The target is a putative Fis-like DNA-binding protein from Gammaproteobacteria.

Target sequence: MIKADQHTETESGGYRQPRALSDQVRDAVERYFSDLDGHDSSELYELILSQVEKPLFESVLKNTRGNLSKAAQVLGMNRGTLRTRLKKYGLEP

Starting minibinder sequence: SRDEEQEKKLRAIIRFAKKQIAISEKLTSTPAPKKVLKKEHKKILKAIFLIIMAEVNPELVAKFPELIEELKELKAKLKEQLKAVSAALAAQ

Predicted complex (target, then binder):
């Protein structure tokens, strides 16, 4: 079997996107625990979540020109919930 | 451009990491309140995590190898600071 340039998307990163994101998250979490070398960790869920939510919200707000109602609709979120999370990231329009 | 935005984000991580190193060096060189040490412990973990996210991104590694190398050096220092802050917390 010849990997069709499989080397292009294999290790820690992907170039076809789906593989890259999930693999990057897994690799990041594993390296994080390795680098902590047994020291206490906290807030890992929020650390990971912010890496996805921030760029997601930034892109959607750009695409909806800052219209919260449209952004909430695109995201499938309640507008009030979206506003609260945007405030958390300093992204309120 | 996309490259300019990516570079700005990497440089922001560099600044954040340097800031936490400086703060933790100060907090561990003199007695500091437990609450302040716990807050800085979380900031150090965040800085380490952000650097890891950059390291696992092959596009960033290929495009900005010198910035990634600087981030790796800063991560090593942050790991030293993590140990120091953890030790200070344990001493209380």

All structures and changes in binding described here come from computation, not from measurement.

## Variant 1: Glu55Gln

The binder with Glu55Gln is predicted to be a comparable hit to the starting design, which remains the current lead. Position 55, on binder helix 2, only grazes target Arg31 as either glutamate or glutamine. The edit removes a negative charge while preserving size, so that charge seems to contribute little in this pose.

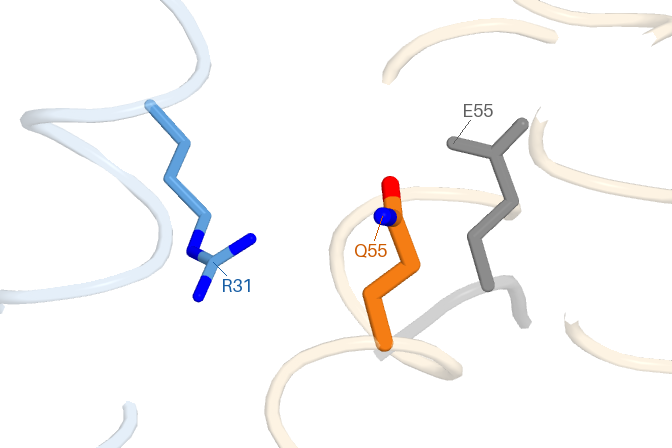
Glu55Gln is shown with the old side chain in gray, the new one in orange and target Arg31 in blue. Throughout, dashed lines are the polar contacts of just the one model drawn; the text counts only contacts that most of the models share.

## Variant 2: Lys42Arg

Lys42Arg leaves the binder's predicted hold on the target as it was. Both side chains extend from helix 2 to lie against target Glu43 and form a salt bridge with it. Either positive group apparently serves, and Lys42 stays.

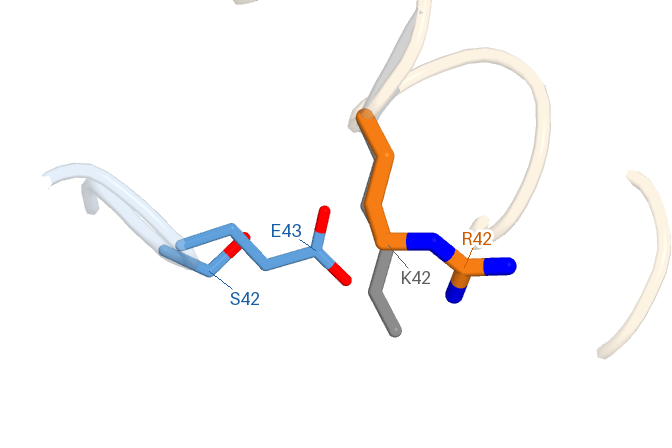
Lys42Arg is shown with target Ser42 and Glu43.

## Variant 3: Leu45Tyr/Leu50His

Leu45Tyr/Leu50His appears detrimental to predicted binding and is not kept. On helix 2, Leu45 rests against target Leu36, whereas tyrosine also reaches target Tyr32 and the loop from His39 to Ser41, hydrogen bonding to the Asp40 backbone. Binder Ile48 gains contact with target Leu36, and position 50 only brushes target Gln51 before and after.

The added contacts do not explain the decline. Tyrosine may be too bulky here, or histidine may support the helix less well than leucine, but the two effects cannot be separated.

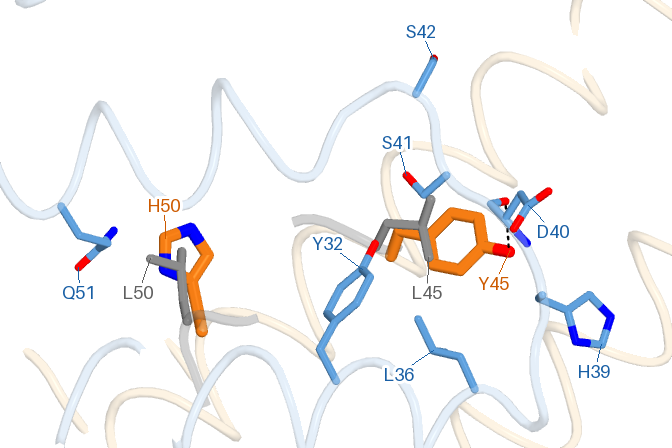
Leu45Tyr/Leu50His is shown with target Tyr32, Leu36, His39 to Ser42, and Gln51.

## Variant 4: His41Lys

Here His41Lys is examined, and predicted binding is unaffected by it. Both residues at this helix 2 position make only marginal contact with Asp40 in the target loop. Lysine could in principle pair with that aspartate, but no salt bridge appears, and the current lead retains His41.

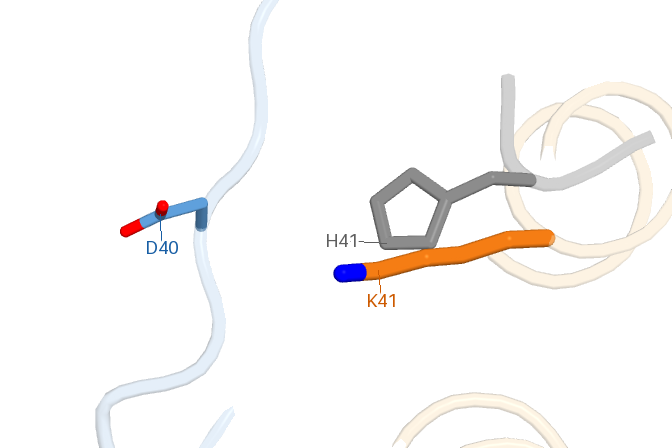
His41Lys is shown with target Asp40.

## Variant 5: Phe49Leu

With Phe49Leu, the binder is computed to be on a par with the current lead. Phe49, on helix 2, sits among target Tyr32, Leu47, Ile48 and Gln51. Leucine keeps these neighbors except Gln51, while binder Leu82 loses contact with target His39. A smaller hydrophobic side chain seems adequate in this background, but it brings no advantage and is not adopted.

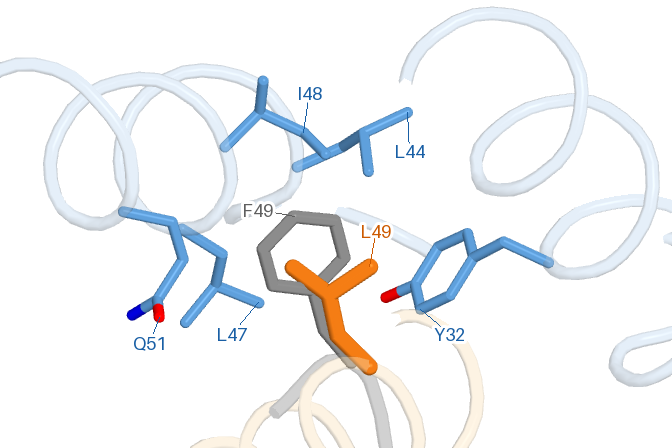
Phe49Leu is shown with target Tyr32, Leu44, Leu47, Ile48 and Gln51.

## Variant 6: Ile13Thr/Ala62Glu

Ile13Thr/Ala62Glu tightens the binder's predicted hold relative to the current lead, and both edits are carried forward. Neither position 13 on helix 1 nor position 62 on helix 3 has a consistent contact with the target, before or after. The contacts therefore offer no explanation. An indirect effect on the binder's fold or charge is possible, and neither edit can be credited alone.

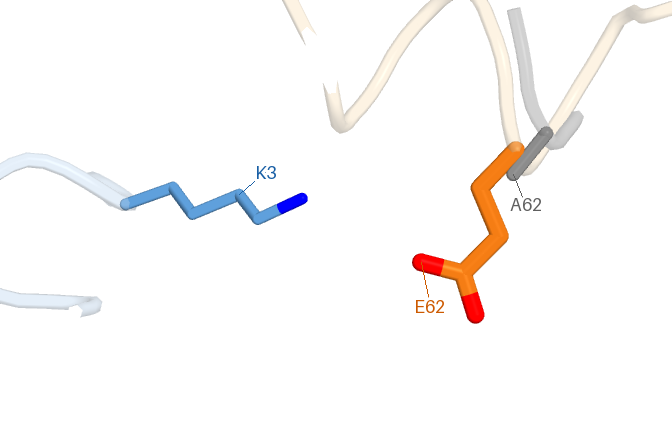
Ala62Glu is shown with target Lys3.

## Variant 7: Leu45Val

Leu45Val appears beneficial to modelled binding and joins the current lead. Before the edit, Leu45 touches target Leu36 and Ser41. Valine keeps Leu36 and exchanges the polar serine for target Tyr32. Binder Ile48 also meets target Leu36, and binder His41 gains a hydrogen bond to the backbone of target His39.

There are apparent costs: binder Phe49 loses contact with target Tyr32 and Leu44, and binder Glu55 approaches the like charge of target Asp35. On balance, the shorter side chain may let this part of helix 2 settle more closely, which would also fit the decline of the variant carrying tyrosine here.

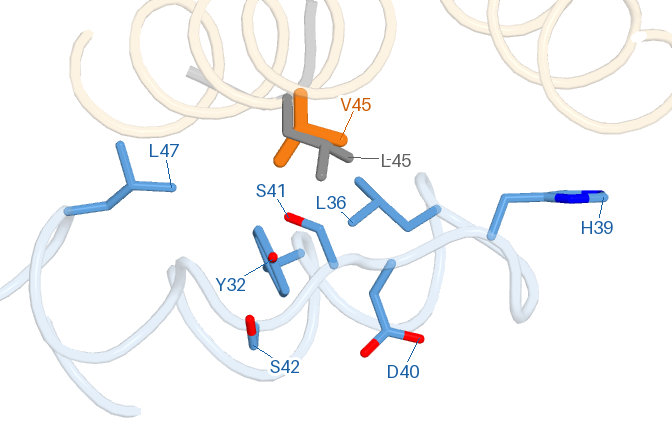
Leu45Val is shown with target Tyr32, Leu36, His39 to Ser42, and Leu47.

## Variant 8: Leu89Ile

The edit examined here is Leu89Ile, and computed binding is essentially unchanged. Position 89 on helix 4 makes no sustained contact with the target as either isomer, consistent with a conservative exchange outside the interface. Leu89 is retained.

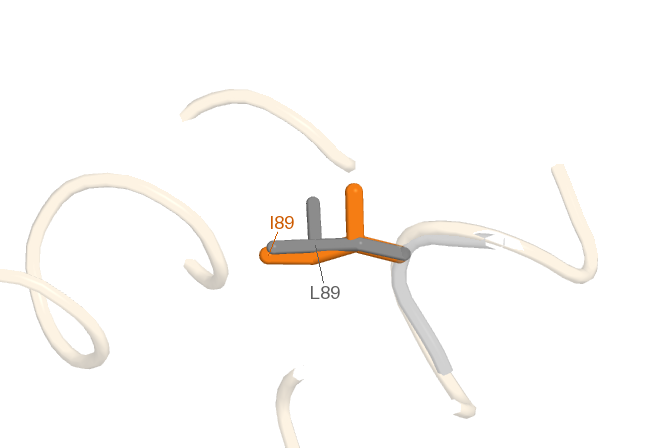
Leu89Ile is shown with the old binder laid onto the new pose and no target residue near enough to draw.

## Variant 9: Val56Thr

The binder with Val56Thr is predicted to be a weaker hit than the current lead. Val56, on helix 2, lies against target Asp27, Ala28 and Arg31. Threonine keeps only Arg31 of these, although its backbone forms a hydrogen bond to target Arg19. Because the two side chains are similar in shape, replacing a methyl with a hydroxyl probably spoils a nonpolar fit near target Ala28. Val56 stays.

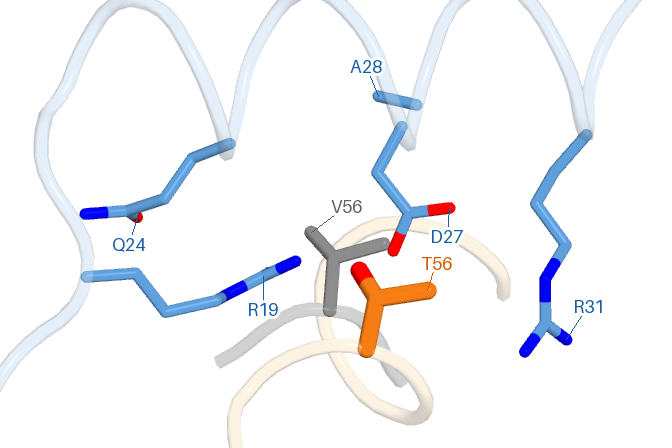
Val56Thr is shown with target Arg19, Gln24, Asp27, Ala28 and Arg31.

## Variant 10: Met53Pro

Met53Pro leaves the predicted hold far looser than that of the current lead and is discarded. Met53 rests against target Gln51, while proline has no stable target contact. Binder Glu55 also loses a salt bridge that it makes with target Arg31 in the current lead, and binder Val56 parts from target Asp27 and Ala28. Proline lacks the backbone amide hydrogen that a helix needs, so distortion of helix 2 plausibly explains why the losses spread.

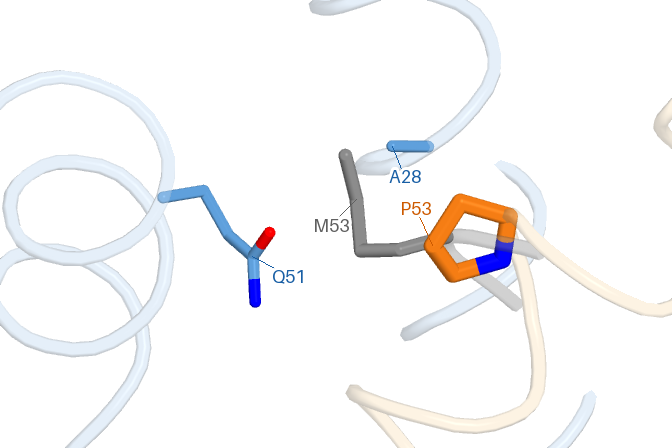
Met53Pro is shown with target Ala28 and Gln51.

## Variant 11: His41Glu/Ile52Val

His41Glu/Ile52Val appears harmful to computed binding, and neither edit is kept. Glu41 touches and hydrogen bonds to target His39, replacing the bond from His41 to that residue's backbone. Further along helix 2, Ile52 spans target Ala28, Arg31, Tyr32 and Asp35, but valine reaches only Ala28 and Arg31.

Binder Phe49 regains target Tyr32, while binder Val45 and Ser86 lose target Leu36 and His39, respectively. Poorer filling at position 52 is a reasonable inference, although the new charge at position 41 may also contribute.

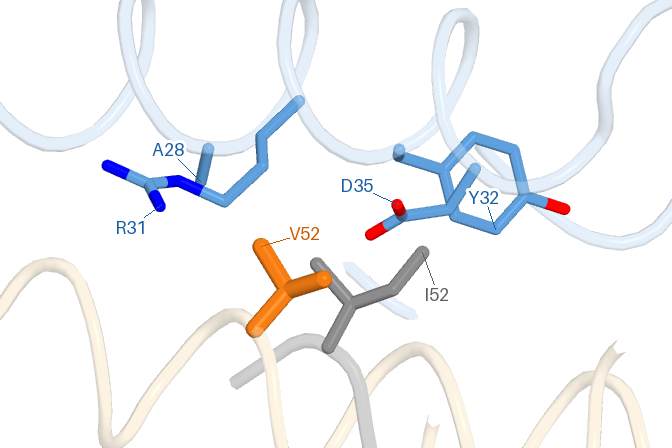
Ile52Val is shown with target Ala28, Arg31, Tyr32 and Asp35.

## Variant 12: Lys46Leu/Lys75Arg

Here Lys46Leu/Lys75Arg is examined, and predicted binding is greatly diminished. Lys46 on helix 2 lies along target Leu47, which the shorter, branched leucine hardly reaches. On helix 4, Arg75 preserves the salt bridge from Lys75 to target Asp35 but brings its positive charge close to target Arg31.

Binder His41 loses its hydrogen bond to the target loop, while binder Ile48 gains contact with target Asp35 and binder Glu55 no longer sits close to that acid. Lost packing and new repulsion could each account for the decline. Both lysines stay.

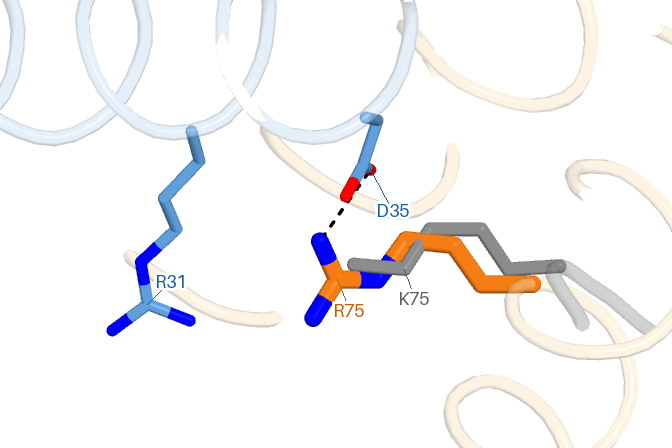
Lys75Arg is shown with target Arg31 and Asp35.

## Variant 13: Ile52Ala/Lys79Tyr

The binder with Ile52Ala/Lys79Tyr is predicted to be a far weaker hit than the current lead and is set aside. Before the edits, Ile52 contacts target Ala28, Arg31, Tyr32 and Asp35, and Lys79 on helix 4 forms a salt bridge with the same aspartate. The variant cannot be placed reliably on the target, so its contacts are unknown. It removes both hydrophobic bulk and a complementary charge, and either loss could matter.

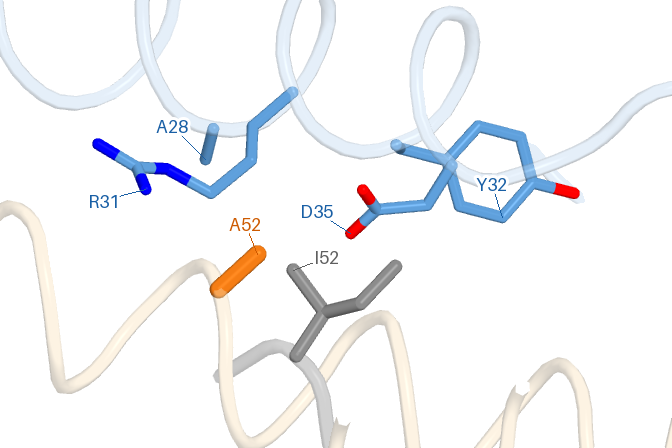
Ile52Ala is shown with target Ala28, Arg31, Tyr32 and Asp35.

## Variant 14: Met53Trp

Met53Trp makes the modelled hold on the target tighter, and this variant becomes the current lead. Methionine contacts only target Gln51. Tryptophan keeps that contact, adds a hydrogen bond to it and extends to target Val25 and Ala28. The indole seems well suited to this mixed surface, offering a broad ring for the nonpolar residues and an NH group that can pair with glutamine.

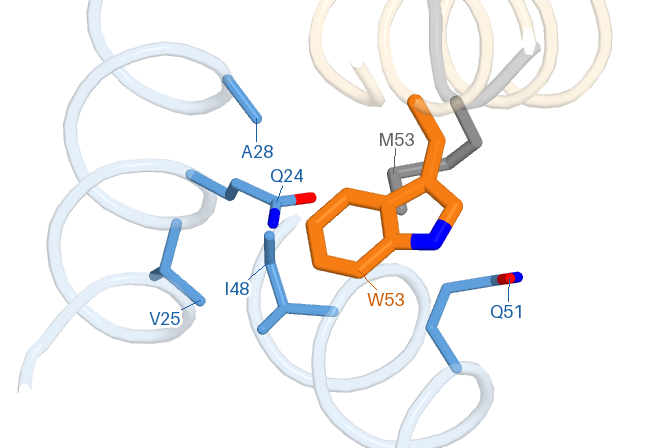
Met53Trp is shown with target Gln24, Val25, Ala28, Ile48 and Gln51.

## Variant 15: Phe49Leu

Phe49Leu, applied to the current lead, appears severely detrimental to predicted binding and is not kept. Leucine retains target Tyr32 and Leu47 but shifts from target Ile48 and Gln51 toward Glu43 and Leu44. Binder Leu50 and Trp53 pick up target Leu47 and Ile48, respectively, while binder Val45, Lys46 and Leu82 lose target Tyr32, Leu47 and Leu36.

The same edit is neutral in variant 5, which lacks Thr13, Val45, Trp53 and Glu62. The interface seems to have become more dependent on the phenyl ring, although the edit responsible is not isolated.

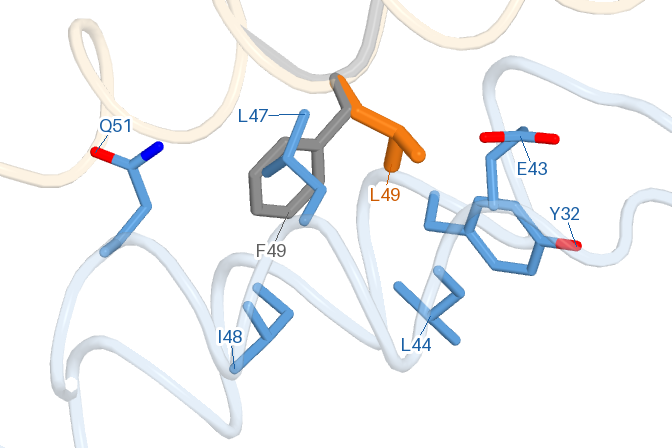
Phe49Leu is shown with target Tyr32, Glu43, Leu44, Leu47, Ile48 and Gln51.

## Variant 16: Phe49Met

This variant carries Phe49Met, which diminishes computed binding. Methionine keeps target Tyr32, Leu47 and Ile48 and trades Gln51 for Ala28. Binder Trp53 gains target Ile48 but loses its hydrogen bond to Gln51. Binder Val45 and Ile52 lose target Tyr32 and Asp35, respectively, and binder His41 gains target Ser41. A flexible chain can evidently occupy the site, but it may position its neighbors less well than a rigid ring. Phe49 is retained.

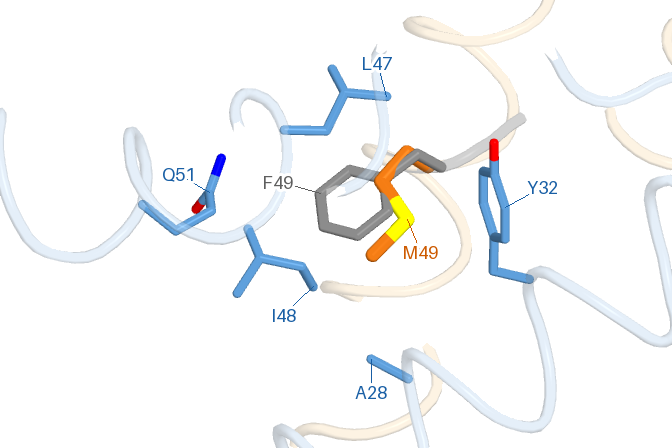
Phe49Met is shown with target Ala28, Tyr32, Leu47, Ile48 and Gln51.

## Variant 17: Asp3Thr

The binder with Asp3Thr is expected to bind about as well as the current lead. Position 3 lies near the start of helix 1, and neither side chain engages the target consistently. Its charge seems unimportant to the interface, and Asp3 stays.

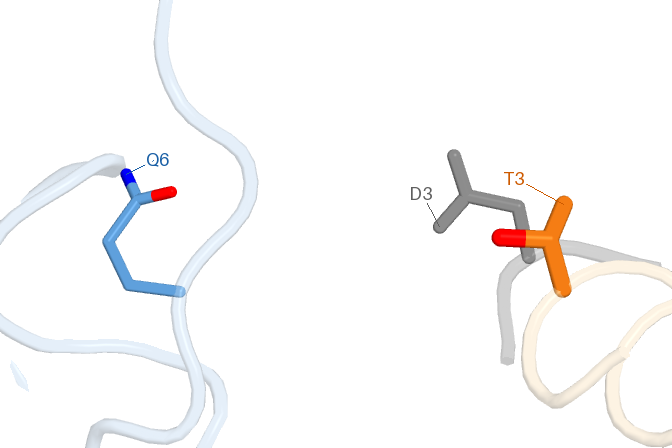
Asp3Thr is shown with target Gln6.

## Final design

The best design overall is variant 14, which carries Ile13Thr/Leu45Val/Met53Trp/Ala62Glu. It is predicted to bind far better than the starting design, and its interface is modelled with confidence.

Final sequence: SRDEEQEKKLRATIRFAKKQIAISEKLTSTPAPKKVLKKEHKKIVKAIFLIIWAEVNPELVEKFPELIEELKELKAKLKEQLKAVSAALAAQ

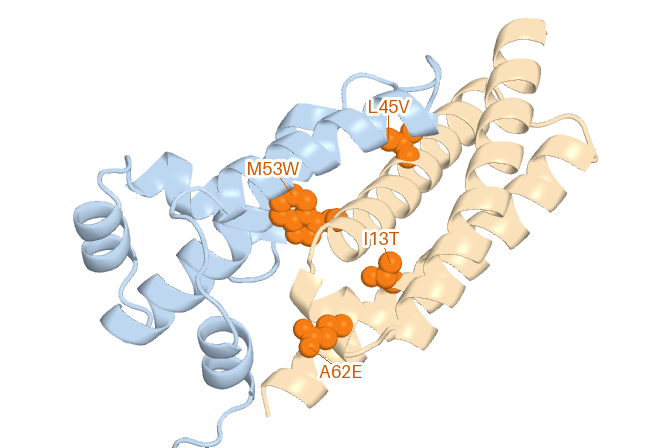
The final complex is shown with the target in pale blue, the binder in pale orange and the side chains that differ from the start as orange spheres.

## What the target wants from a binder

The predictions favor a hydrophobic face on binder helix 2. It comprises a compact valine at 45 against target Tyr32 and Leu36, phenylalanine at 49 among target Tyr32, Leu47, Ile48 and Gln51, isoleucine at 52 along the target helix from Ala28 to Asp35, and a nonpolar valine at 56 near target Ala28. Position 53 benefits from tryptophan, which covers target Val25 and Ala28 and hydrogen bonds to Gln51.

Polar residues surround this face in the favored model. Binder Lys75 and Lys79 pair with target Asp35, binder His41 and Ser86 hydrogen bond to target His39, and binder Lys46 lies along target Leu47. Either lysine or arginine appears acceptable at 42, beside target Glu43.

The predictions disfavor proline at 53, a polar threonine at 56 and, once the other favored edits are present, leucine or methionine at 49. Smaller residues at 52, tyrosine at 45 and replacement of the lysines at 46, 75 or 79 also look risky, although that evidence comes only from paired edits.